# Nanobody design against an osmoprotectant transport system ATP-binding protein from Cytophagales

Target sequence: MDPLVLEHVYHTYNGQPALSDVSLRFHEKKITAVVGRSGSGKSTLLQVLNGMLRPGQGKVFFQGQPFDYSRAAALRLQMGYVIQGIGLFPHLTVAQNILINTRLQRSTSGADSLARMHLLMQLMNLPEAYGKKYPHELSGGEQQRVGICRALLPNPTVLLMDEPLGALDSITREDIQREILQLQQSEQRTVVIITHNPQEALALGDYIVVLEAGKVLQYDTKENVLKSPANALVERLTTTRSV

Starting nanobody, numbered sequentially along the chain: QVQLVESGGGLVQAGGSLRLSCAVSGRTFSVNTVGWFRQAPGKEREFVAGINWRSGSTYVADSAKGRFTISRDNAKNSVYLQMDSLKPEDTALYYCAATIFTYSPSSPNEDNYDYWGQGTQVTVSS

A model of the two together, with the target as the first chain:
């Protein structure tokens, strides 16, 4: 069952369209990368997906049920979030940051949570000893890896990633991309990545959504988007540059 | 909620033409893309052509490019496959399929289509 489905979603801000007729399914246990330029509607789409925004028209389904906006905060707790900015609490250690949402795992003991933290840190190439460090003692890439571990600790049904690699140097970005893919191989889940970077989308996505001016220009497997781009803009965005 | 019924199949000589129809009913306003697929005996089902229900944008697979044309008639809620210069290898059961999701008309993966007709037989004699 696809955990997130949008049917004919529209939204406007002050009469200006932000999303127009967006009908997407986020395939179970697949990575869907949404690529778009500034003003494309990516942020609005993310807010619809996480329940922060009720769209003006259309339907949103979570795990086959209509999204219940009266219980949106509880539903958001079933989702993991990874943001581009520093979202770690600076006064907490790495371990304390990763474990902050342990209440979501009611039947999980403290020992089980620690074991999961160490597994996630290992998968993200964070040394176990880093658990005692504070965020200011880490590089930006290390902080982002901690953020990914935190988002995955409760083992969410859906992982939403907002520009997860946007501020990182090219070597660190490639390392974390590989780590995300390895994590997906180890623990398959539904992942939605929002990015302005087409190369990031092509590296990570099983499916690609090209969003422009609130409209879906193309949505398909990465292979079909590359083979049969829907228009010249999609072709330009998905054309590999050897650089 | 969406039903598809194909018609217009039959027997035709090589080099001939045939026009298939796909009548779309039910929640037709929900439909985004309609595609034609075919399955020859002993072969896997393959994509032939697609059309965006709203925009009219089309795509025809390489095996049929230049010979087949896909079109729509919104007043009749119908999609057509015009097949010209038919060859014996075009012999197959032809299916109409639809999706409510925003897949491109070039999408060849049958798993992207949620609604299927029962098919109409096209037989091309040599």
């Amino acid at each position: 069952m696809d955990p997130l489905v949008l049917e004919h979603v529209y939204h406007t801000y002050n009469g200006q369209p932000a999303l127009s007729d967006v009908s997407l399914r986020f395939h179970e246990k697949k990575i869907t990368a949404v690529v778009g330029r500034s003003g494309s509607g990516k942020s609005t789409l993310l807010q619809v997906l996480n329940g922060m925004l009720r769209p003006g028209q259309g339907k949103v389904f979570f795990q086959g049920q209509p999204f219940d906006y009266s219980r949106a905060a509880a539903l958001r707790l079933q989702m993991g979030y990874v943001i581009q900015g520093i979202g770690l609490f600076p006064h907490l250690t790495v371990a304390q940051n990763i474990l902050i949402n342990t209440r979501l795992q009611r039947s999980t003991s403290g020992a089980d949570s620690l074991a999961r933290m160490h597994l996630l840190m290992q998968l993200m190439n964070l040394p176990e000893a880093y658990g005692k460090k504070y965020p200011h003692e880490l590089s930006g890439g290390e902080q982002q890896r901690v953020g990914i571990c935190r988002a995955l600790l409760p083992n969410p049904t859906v992982l939403l990633m907002d520009e997860p690699l946007g501020a990182l140097d090219s070597i660190t970005r490639e390392d974390i991309q590989r780590e995300i893919l390895q994590l997906q191989q180890s623990e398959q889940r539904t992942v939605v990545i929002i990015t302005h970077n087409p190369q990031e989308a092509l590296a990570l996505g099983d499916y690609i959504v090209v969003l422009e001016a609130g409209k879906v220009l193309q949505y398909d497997t990465k292979e079909n988007v590359l083979k049969s781009p829907a228009n010249a803009l999609v072709e330009r965005l998905t054309t590999t540059r050897s650089v | 909620q969406v039903q598809l019924v194909e018609s217009g199949g039959g027997l035709v000589q090589a080099g001939g033409s045939l026009r298939l129809s796909c009548a779309v009913s039910g929640r037709t306003f929900s439909v985004n893309t309609v595609g034609w697929f075919r399955q020859a005996p002993g072969k896997e089902r393959e994509f032939v052509a697609g059309i965006n229900w709203r925009s009219g944008s089309t795509y025809v697979a390489d095996s049929a490019k230049g010979r087949f044309t896909i079109s729509r008639d919104n007043a009749k809620n119908s999609v057509y496959l015009q097949m010209d210069s038919l060859k014996p290898e075009d012999t197959a059961l032809y299916y109409c399929a639809a999706t409510i999701f925003t897949y491109s008309p070039s999408s060849p993966n049958e798993d992207n289509y949620d609604y299927w007709g029962q098919g109409t037989q096209v037989t091309v004699s040599s």

All structures and binding effects here are model predictions, so experiments might show something different.

## 1. Pro105 to Val

Pro105, in the binder's CDR3, has no lasting contact with the target. Does replacing it with Val matter?

The replacement is predicted to be beneficial and enters the parent sequence. Val105 makes no lasting contact either, but binder Ser104 gains hydrogen bonds to target Gln218 and the Tyr219 backbone, while binder Tyr103 shifts its packing from target Asp220 to Arg25. Removing proline's ring may let the loop settle against the target's strand.

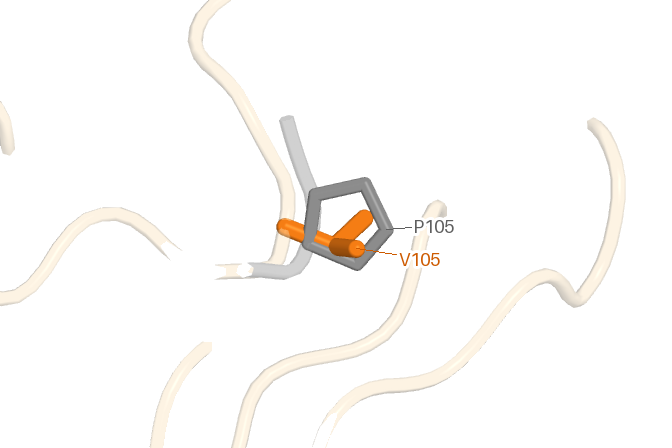
Pro105 to Val, with the old side chain gray, the new one orange, and no target residue (blue in later close-ups) near enough to draw. Dashes in these pictures mark polar contacts in a single prediction; the text follows the consensus of the predictions, so the two can differ.

## 2. Asn112 to Tyr

CDR3 residue Asn112 hydrogen-bonds to target Asp220 and, through its backbone, to Arg25. How does Tyr fare here?

This variant is predicted to be beneficial and becomes the parent sequence. Tyr112 keeps both bonds and rests against target His27 and Tyr207. Elsewhere, binder Ser104 gains a hydrogen bond to Asp220, while binder Tyr103 and Ser106 lose theirs to target Tyr219 and Asn224. The added aromatic packing probably outweighs these losses.

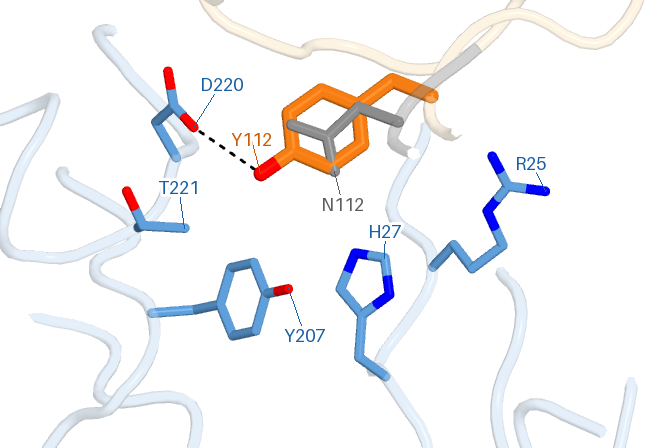
Asn112 to Tyr, with target Arg25, His27, Tyr207 and Asp220.

## 3. Ser107 to Gly

Ser107 in CDR3 hydrogen-bonds to target Asp220. What happens with Gly?

The effect is predicted to be strongly deleterious, and the binder cannot be placed reliably. Glycine has no hydroxyl to offer the carboxylate and may also loosen the loop.

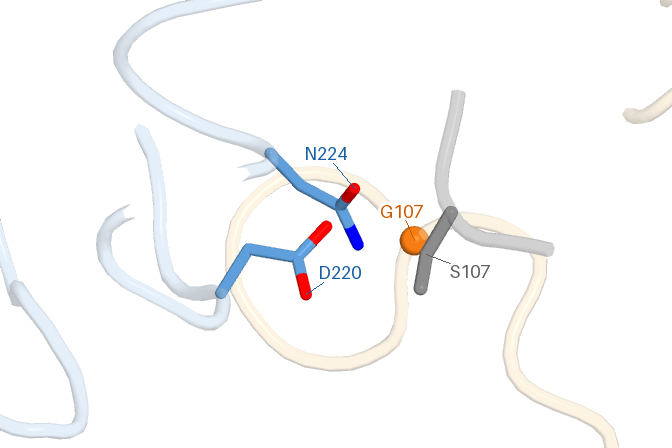
Ser107 to Gly, overlaid on the parent's pose, with target Asp220 and Asn224.

## 4. Arg54 to Ser

In CDR2, Arg54 forms a salt bridge with target Asp21. Can Ser stand in?

Ser is predicted to be highly deleterious. Short and uncharged, it keeps no stable contact, suggesting that the charge pair is an important anchor outside CDR3.

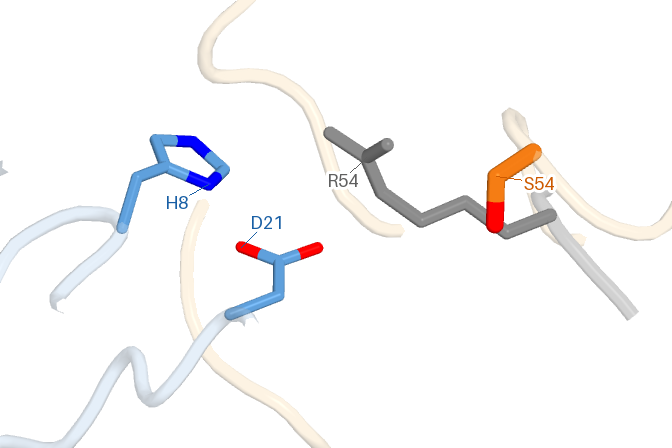
Arg54 to Ser, with target His8 and Asp21.

## 5. Tyr103 to Arg

CDR3's Tyr103 hydrogen-bonds to target Arg25 and His27 and lies against His27 and Tyr219. What does Arg do here?

The replacement is predicted to be severely deleterious, leaving the binding geometry uncertain. It probably sacrifices the ring's fit while bringing positive charge near target Arg25.

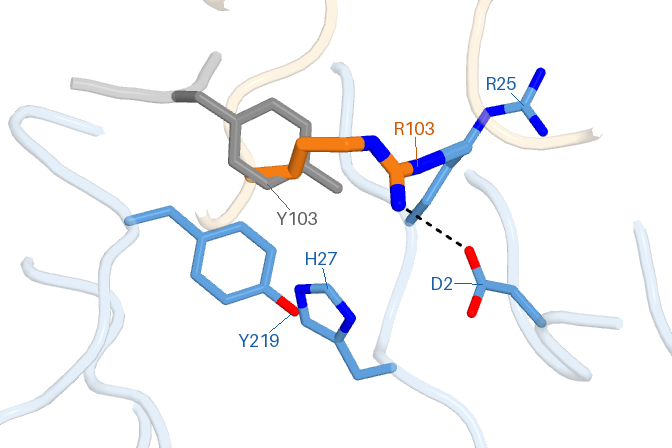
Tyr103 to Arg, with target Arg25, His27 and Tyr219.

## 6. Ser104 to Asp

Binder Ser104 hydrogen-bonds to target Gln218, Asp220 and the Tyr219 backbone. How does Asp compare?

A strongly deleterious effect is predicted, with no dependable binding arrangement. Asp cannot donate a hydrogen bond as the hydroxyl does, and target Asp220 would likely repel it.

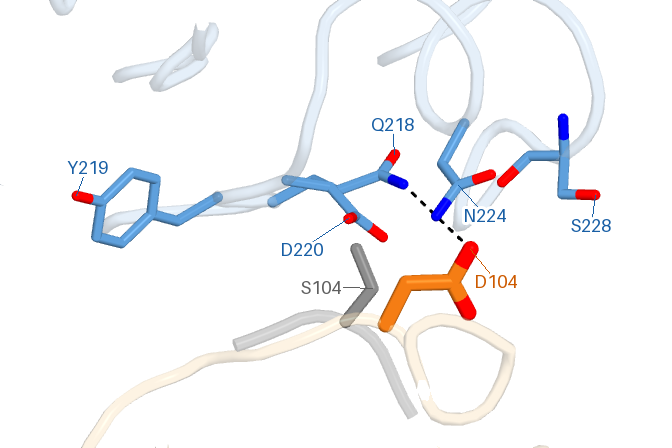
Ser104 to Asp, with target Gln218, Tyr219 and Asp220.

## 7. Tyr112 to Ala

Binder Tyr112 touches target Arg25, His27, Tyr207 and Asp220. What follows from replacing it with Ala?

Ala is predicted to be deleterious. It only grazes Arg25, although binder Tyr103 regains its hydrogen bond to target Tyr219. A methyl group apparently cannot make up for the ring's packing and the bond to Asp220.

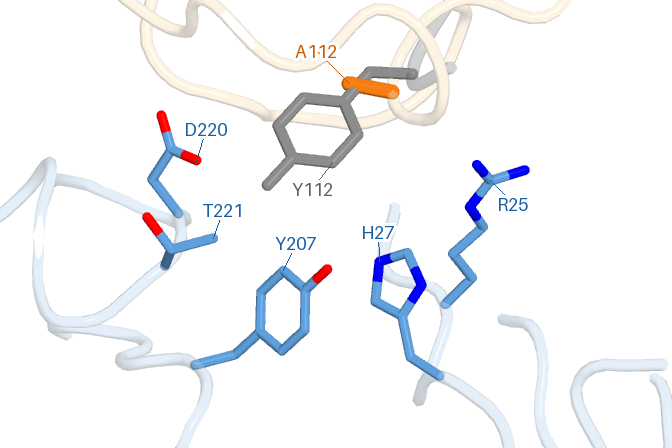
Tyr112 to Ala, with target Arg25, His27, Tyr207 and Asp220.

## 8. Pro108 to Gln

Pro108 in CDR3 just brushes Asn224, on a target helix. What is the effect of Gln?

This variant is predicted to be strongly deleterious. Gln108 finds no lasting partner, but losing so faint a contact hardly explains the result. Proline may be holding the loop in shape.

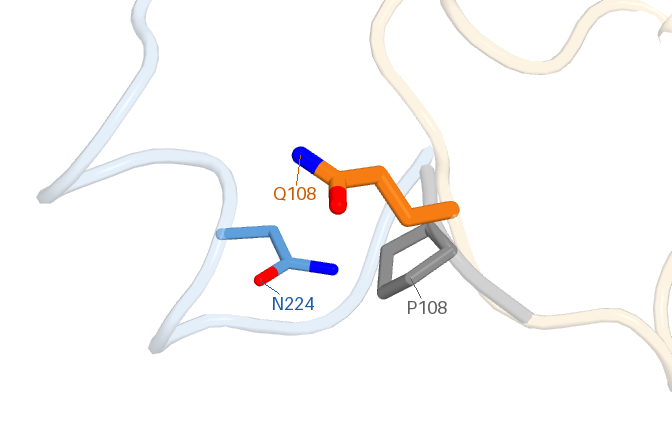
Pro108 to Gln, with target Asn224.

## 9. Ser107 to Tyr

Binder Ser107 offers its hydroxyl to target Asp220. Can Tyr do the same job?

Tyr is predicted to be highly deleterious, and the complex cannot be modelled with confidence. Its hydroxyl sits much farther from the backbone. Together with the Gly variant, this suggests that the position needs a short hydrogen-bond donor.

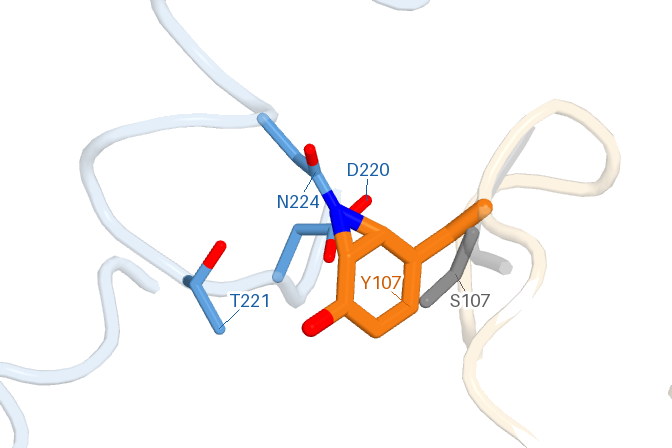
Ser107 to Tyr, with target Asp220, Thr221 and Asn224.

## 10. Thr102 to Asn

Thr102 in CDR3 hydrogen-bonds to the strand backbone at target Ser23 and touches Val216. What does Asn change?

Asn is predicted to be beneficial and joins the parent sequence. It retains these contacts, fits against Ser23 and adds a hydrogen bond to the target's Asp21 backbone, though binder Ser104 loses its bond to target Asp220. The longer amide side chain seems able to reach more of the strand's exposed edge.

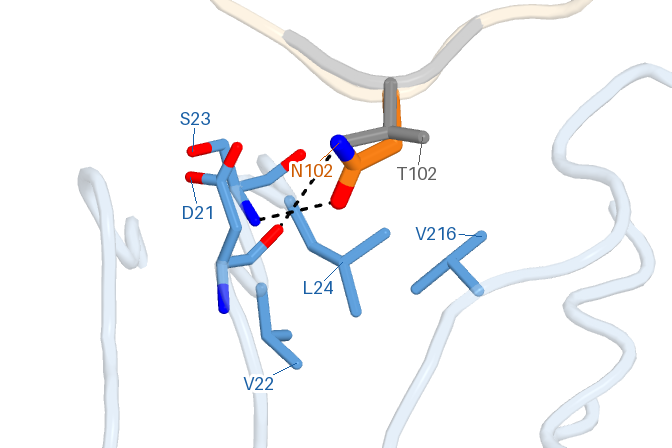
Thr102 to Asn, with target Asp21, Ser23 and Val216.

## 11. Tyr112 to Asp

Binder Tyr112 lies against target His27 and Tyr207 and hydrogen-bonds to Arg25 and Asp220. How does Asp perform?

The prediction is that Asp is strongly deleterious. Its backbone still bonds to Arg25, but the ring's packing is gone and its charge sits near Asp220. Binder Ser104 also loses hydrogen bonds to target Gln218 and Tyr219. Repulsion may explain why the penalty exceeds that of Ala.

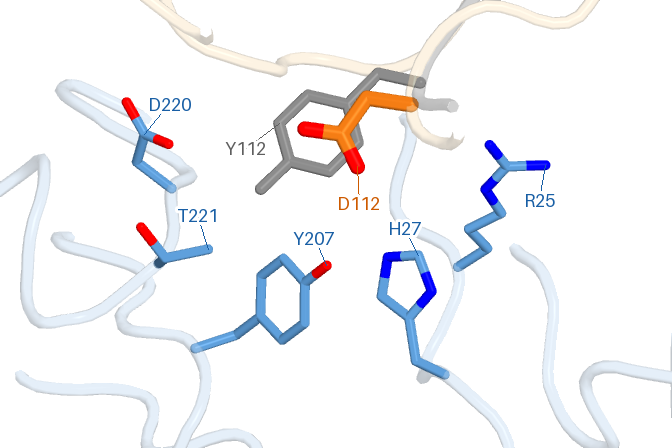
Tyr112 to Asp, with target Arg25, His27, Tyr207 and Asp220.

## 12. Asp114 to Gly

CDR3 residue Asp114 forms a salt bridge with target Arg25. What happens when Gly takes its place?

The replacement is predicted to be roughly neutral and is not carried forward. The bridge disappears, as do binder Tyr103's hydrogen bond to Arg25 and its packing with target His27. The contacts do not explain this tolerance, though a bridge exposed to water can contribute little.

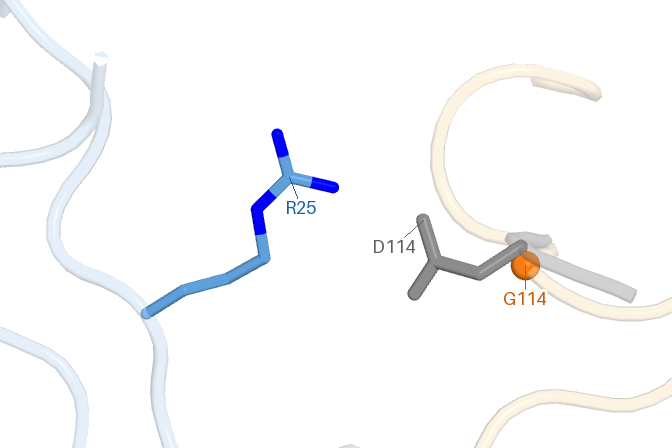
Asp114 to Gly, with target Arg25.

## 13. Pro108 to Asp

Binder Pro108 makes only glancing contact with target Asn224. How does Asp fare?

It is predicted to be deleterious. Asp108 touches Asn224 just as lightly, so the cause may again be the loss of proline's backbone restraint.

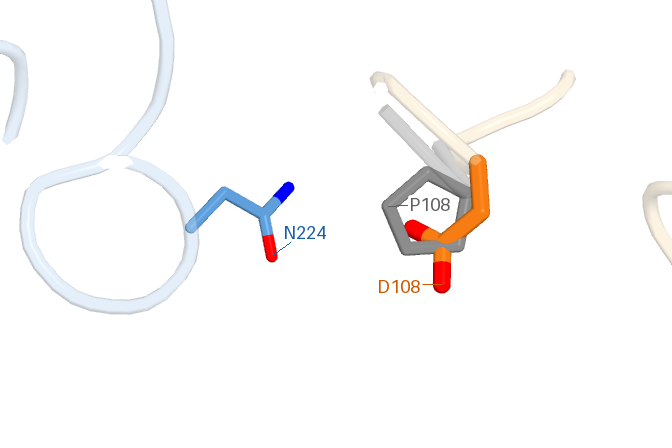
Pro108 to Asp, with target Asn224.

## 14. Asn102 to Gly

Binder Asn102 bonds to the target backbone at Asp21 and Ser23 and nestles against Ser23 and Val216. What does Gly do here?

This variant is predicted to be deleterious. Only the main-chain bond with Ser23 survives at this position. Binder Arg54 gains contacts with target His8 and Asp21, but these apparently cannot offset the amide's lost bonds and packing.

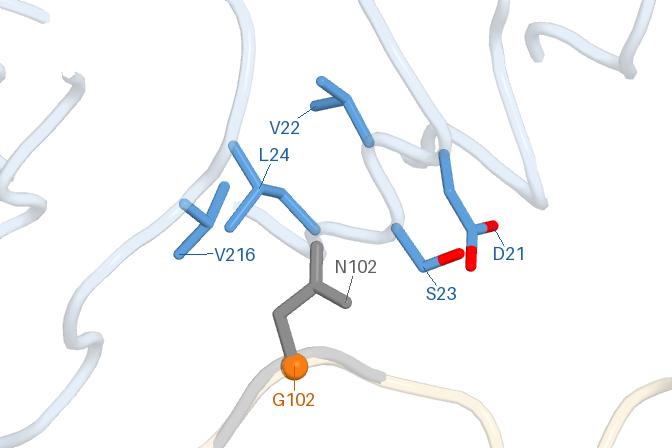
Asn102 to Gly, with target Asp21, Ser23 and Val216.

## 15. Pro108 to His

Binder Pro108 sits at the fringe of target Asn224. What about replacing it with His?

His is predicted to be deleterious. It holds no stable contact, and binder Ser104 loses a hydrogen bond to the target's Tyr219 backbone. Every replacement tried here trails proline, consistent with a role in shaping CDR3.

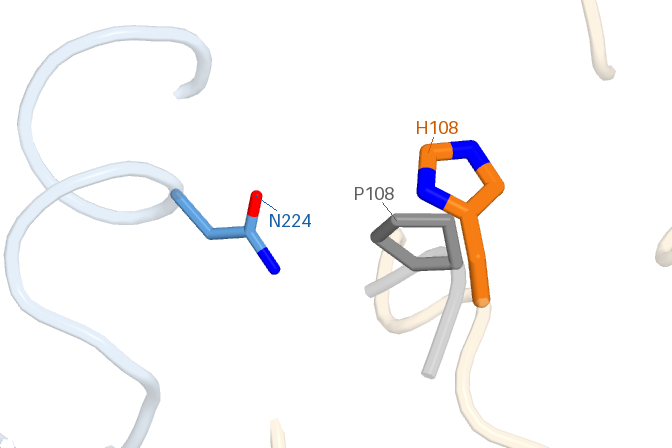
Pro108 to His, with target Asn224.

## 16. Tyr103 to Met

Binder Tyr103 sits against target Arg25, His27 and Tyr219, hydrogen-bonding to the first two. Can Met substitute?

Met is predicted to be severely deleterious. It only skims target Tyr219 and Asp220. Since both charged Arg and uncharged Met fare poorly, the site likely depends on tyrosine's flat ring, its hydroxyl, or both.

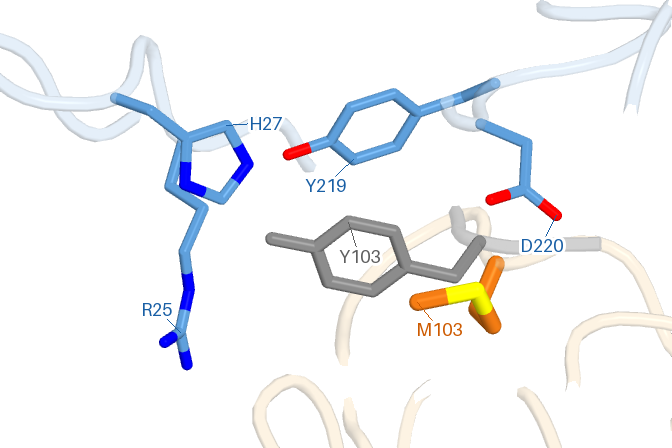
Tyr103 to Met, with target Arg25, His27, Tyr219 and Asp220.

## What the predictions favor

The best design combines Pro105 to Val, Asn112 to Tyr and Thr102 to Asn. Together they are predicted to be strongly beneficial relative to the starting nanobody, and the interface is modelled with confidence.

Final sequence: QVQLVESGGGLVQAGGSLRLSCAVSGRTFSVNTVGWFRQAPGKEREFVAGINWRSGSTYVADSAKGRFTISRDNAKNSVYLQMDSLKPEDTALYYCAATIFNYSVSSPNEDYYDYWGQGTQVTVSS

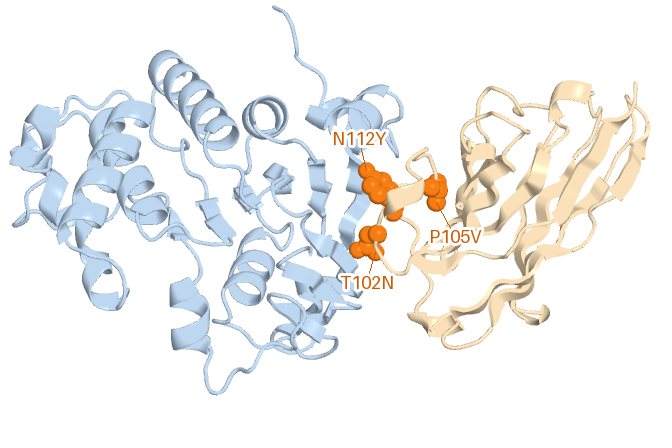
The final complex, with the target pale blue, the binder pale orange and the changed side chains as orange spheres.

The predictions favor a CDR3 that pairs with the target's strands at Ser23 and Tyr219. Binder position 102 benefits from an amide that reaches the target backbone, and positions 103 and 112 favor tyrosines that combine packing around target His27 with hydrogen bonding. Small serine hydroxyls suit binder positions 104 and 107, near target Gln218 and Asp220. In CDR2, Arg54 supplies a positive partner for target Asp21, whereas the salt bridge from binder Asp114 appears dispensable.

Loop shape also seems to matter, with Val preferred over Pro at binder position 105 and Pro preferred at 108. Binder Ser30, Ile100 and Phe101 contact the target too, but were never varied.

The predictions argue against acidic side chains at binder positions 104 and 112 beside target Asp220, against removing or greatly enlarging the side chain at 107, and against giving up Arg54, Pro108 or the tyrosine at 103 or 112.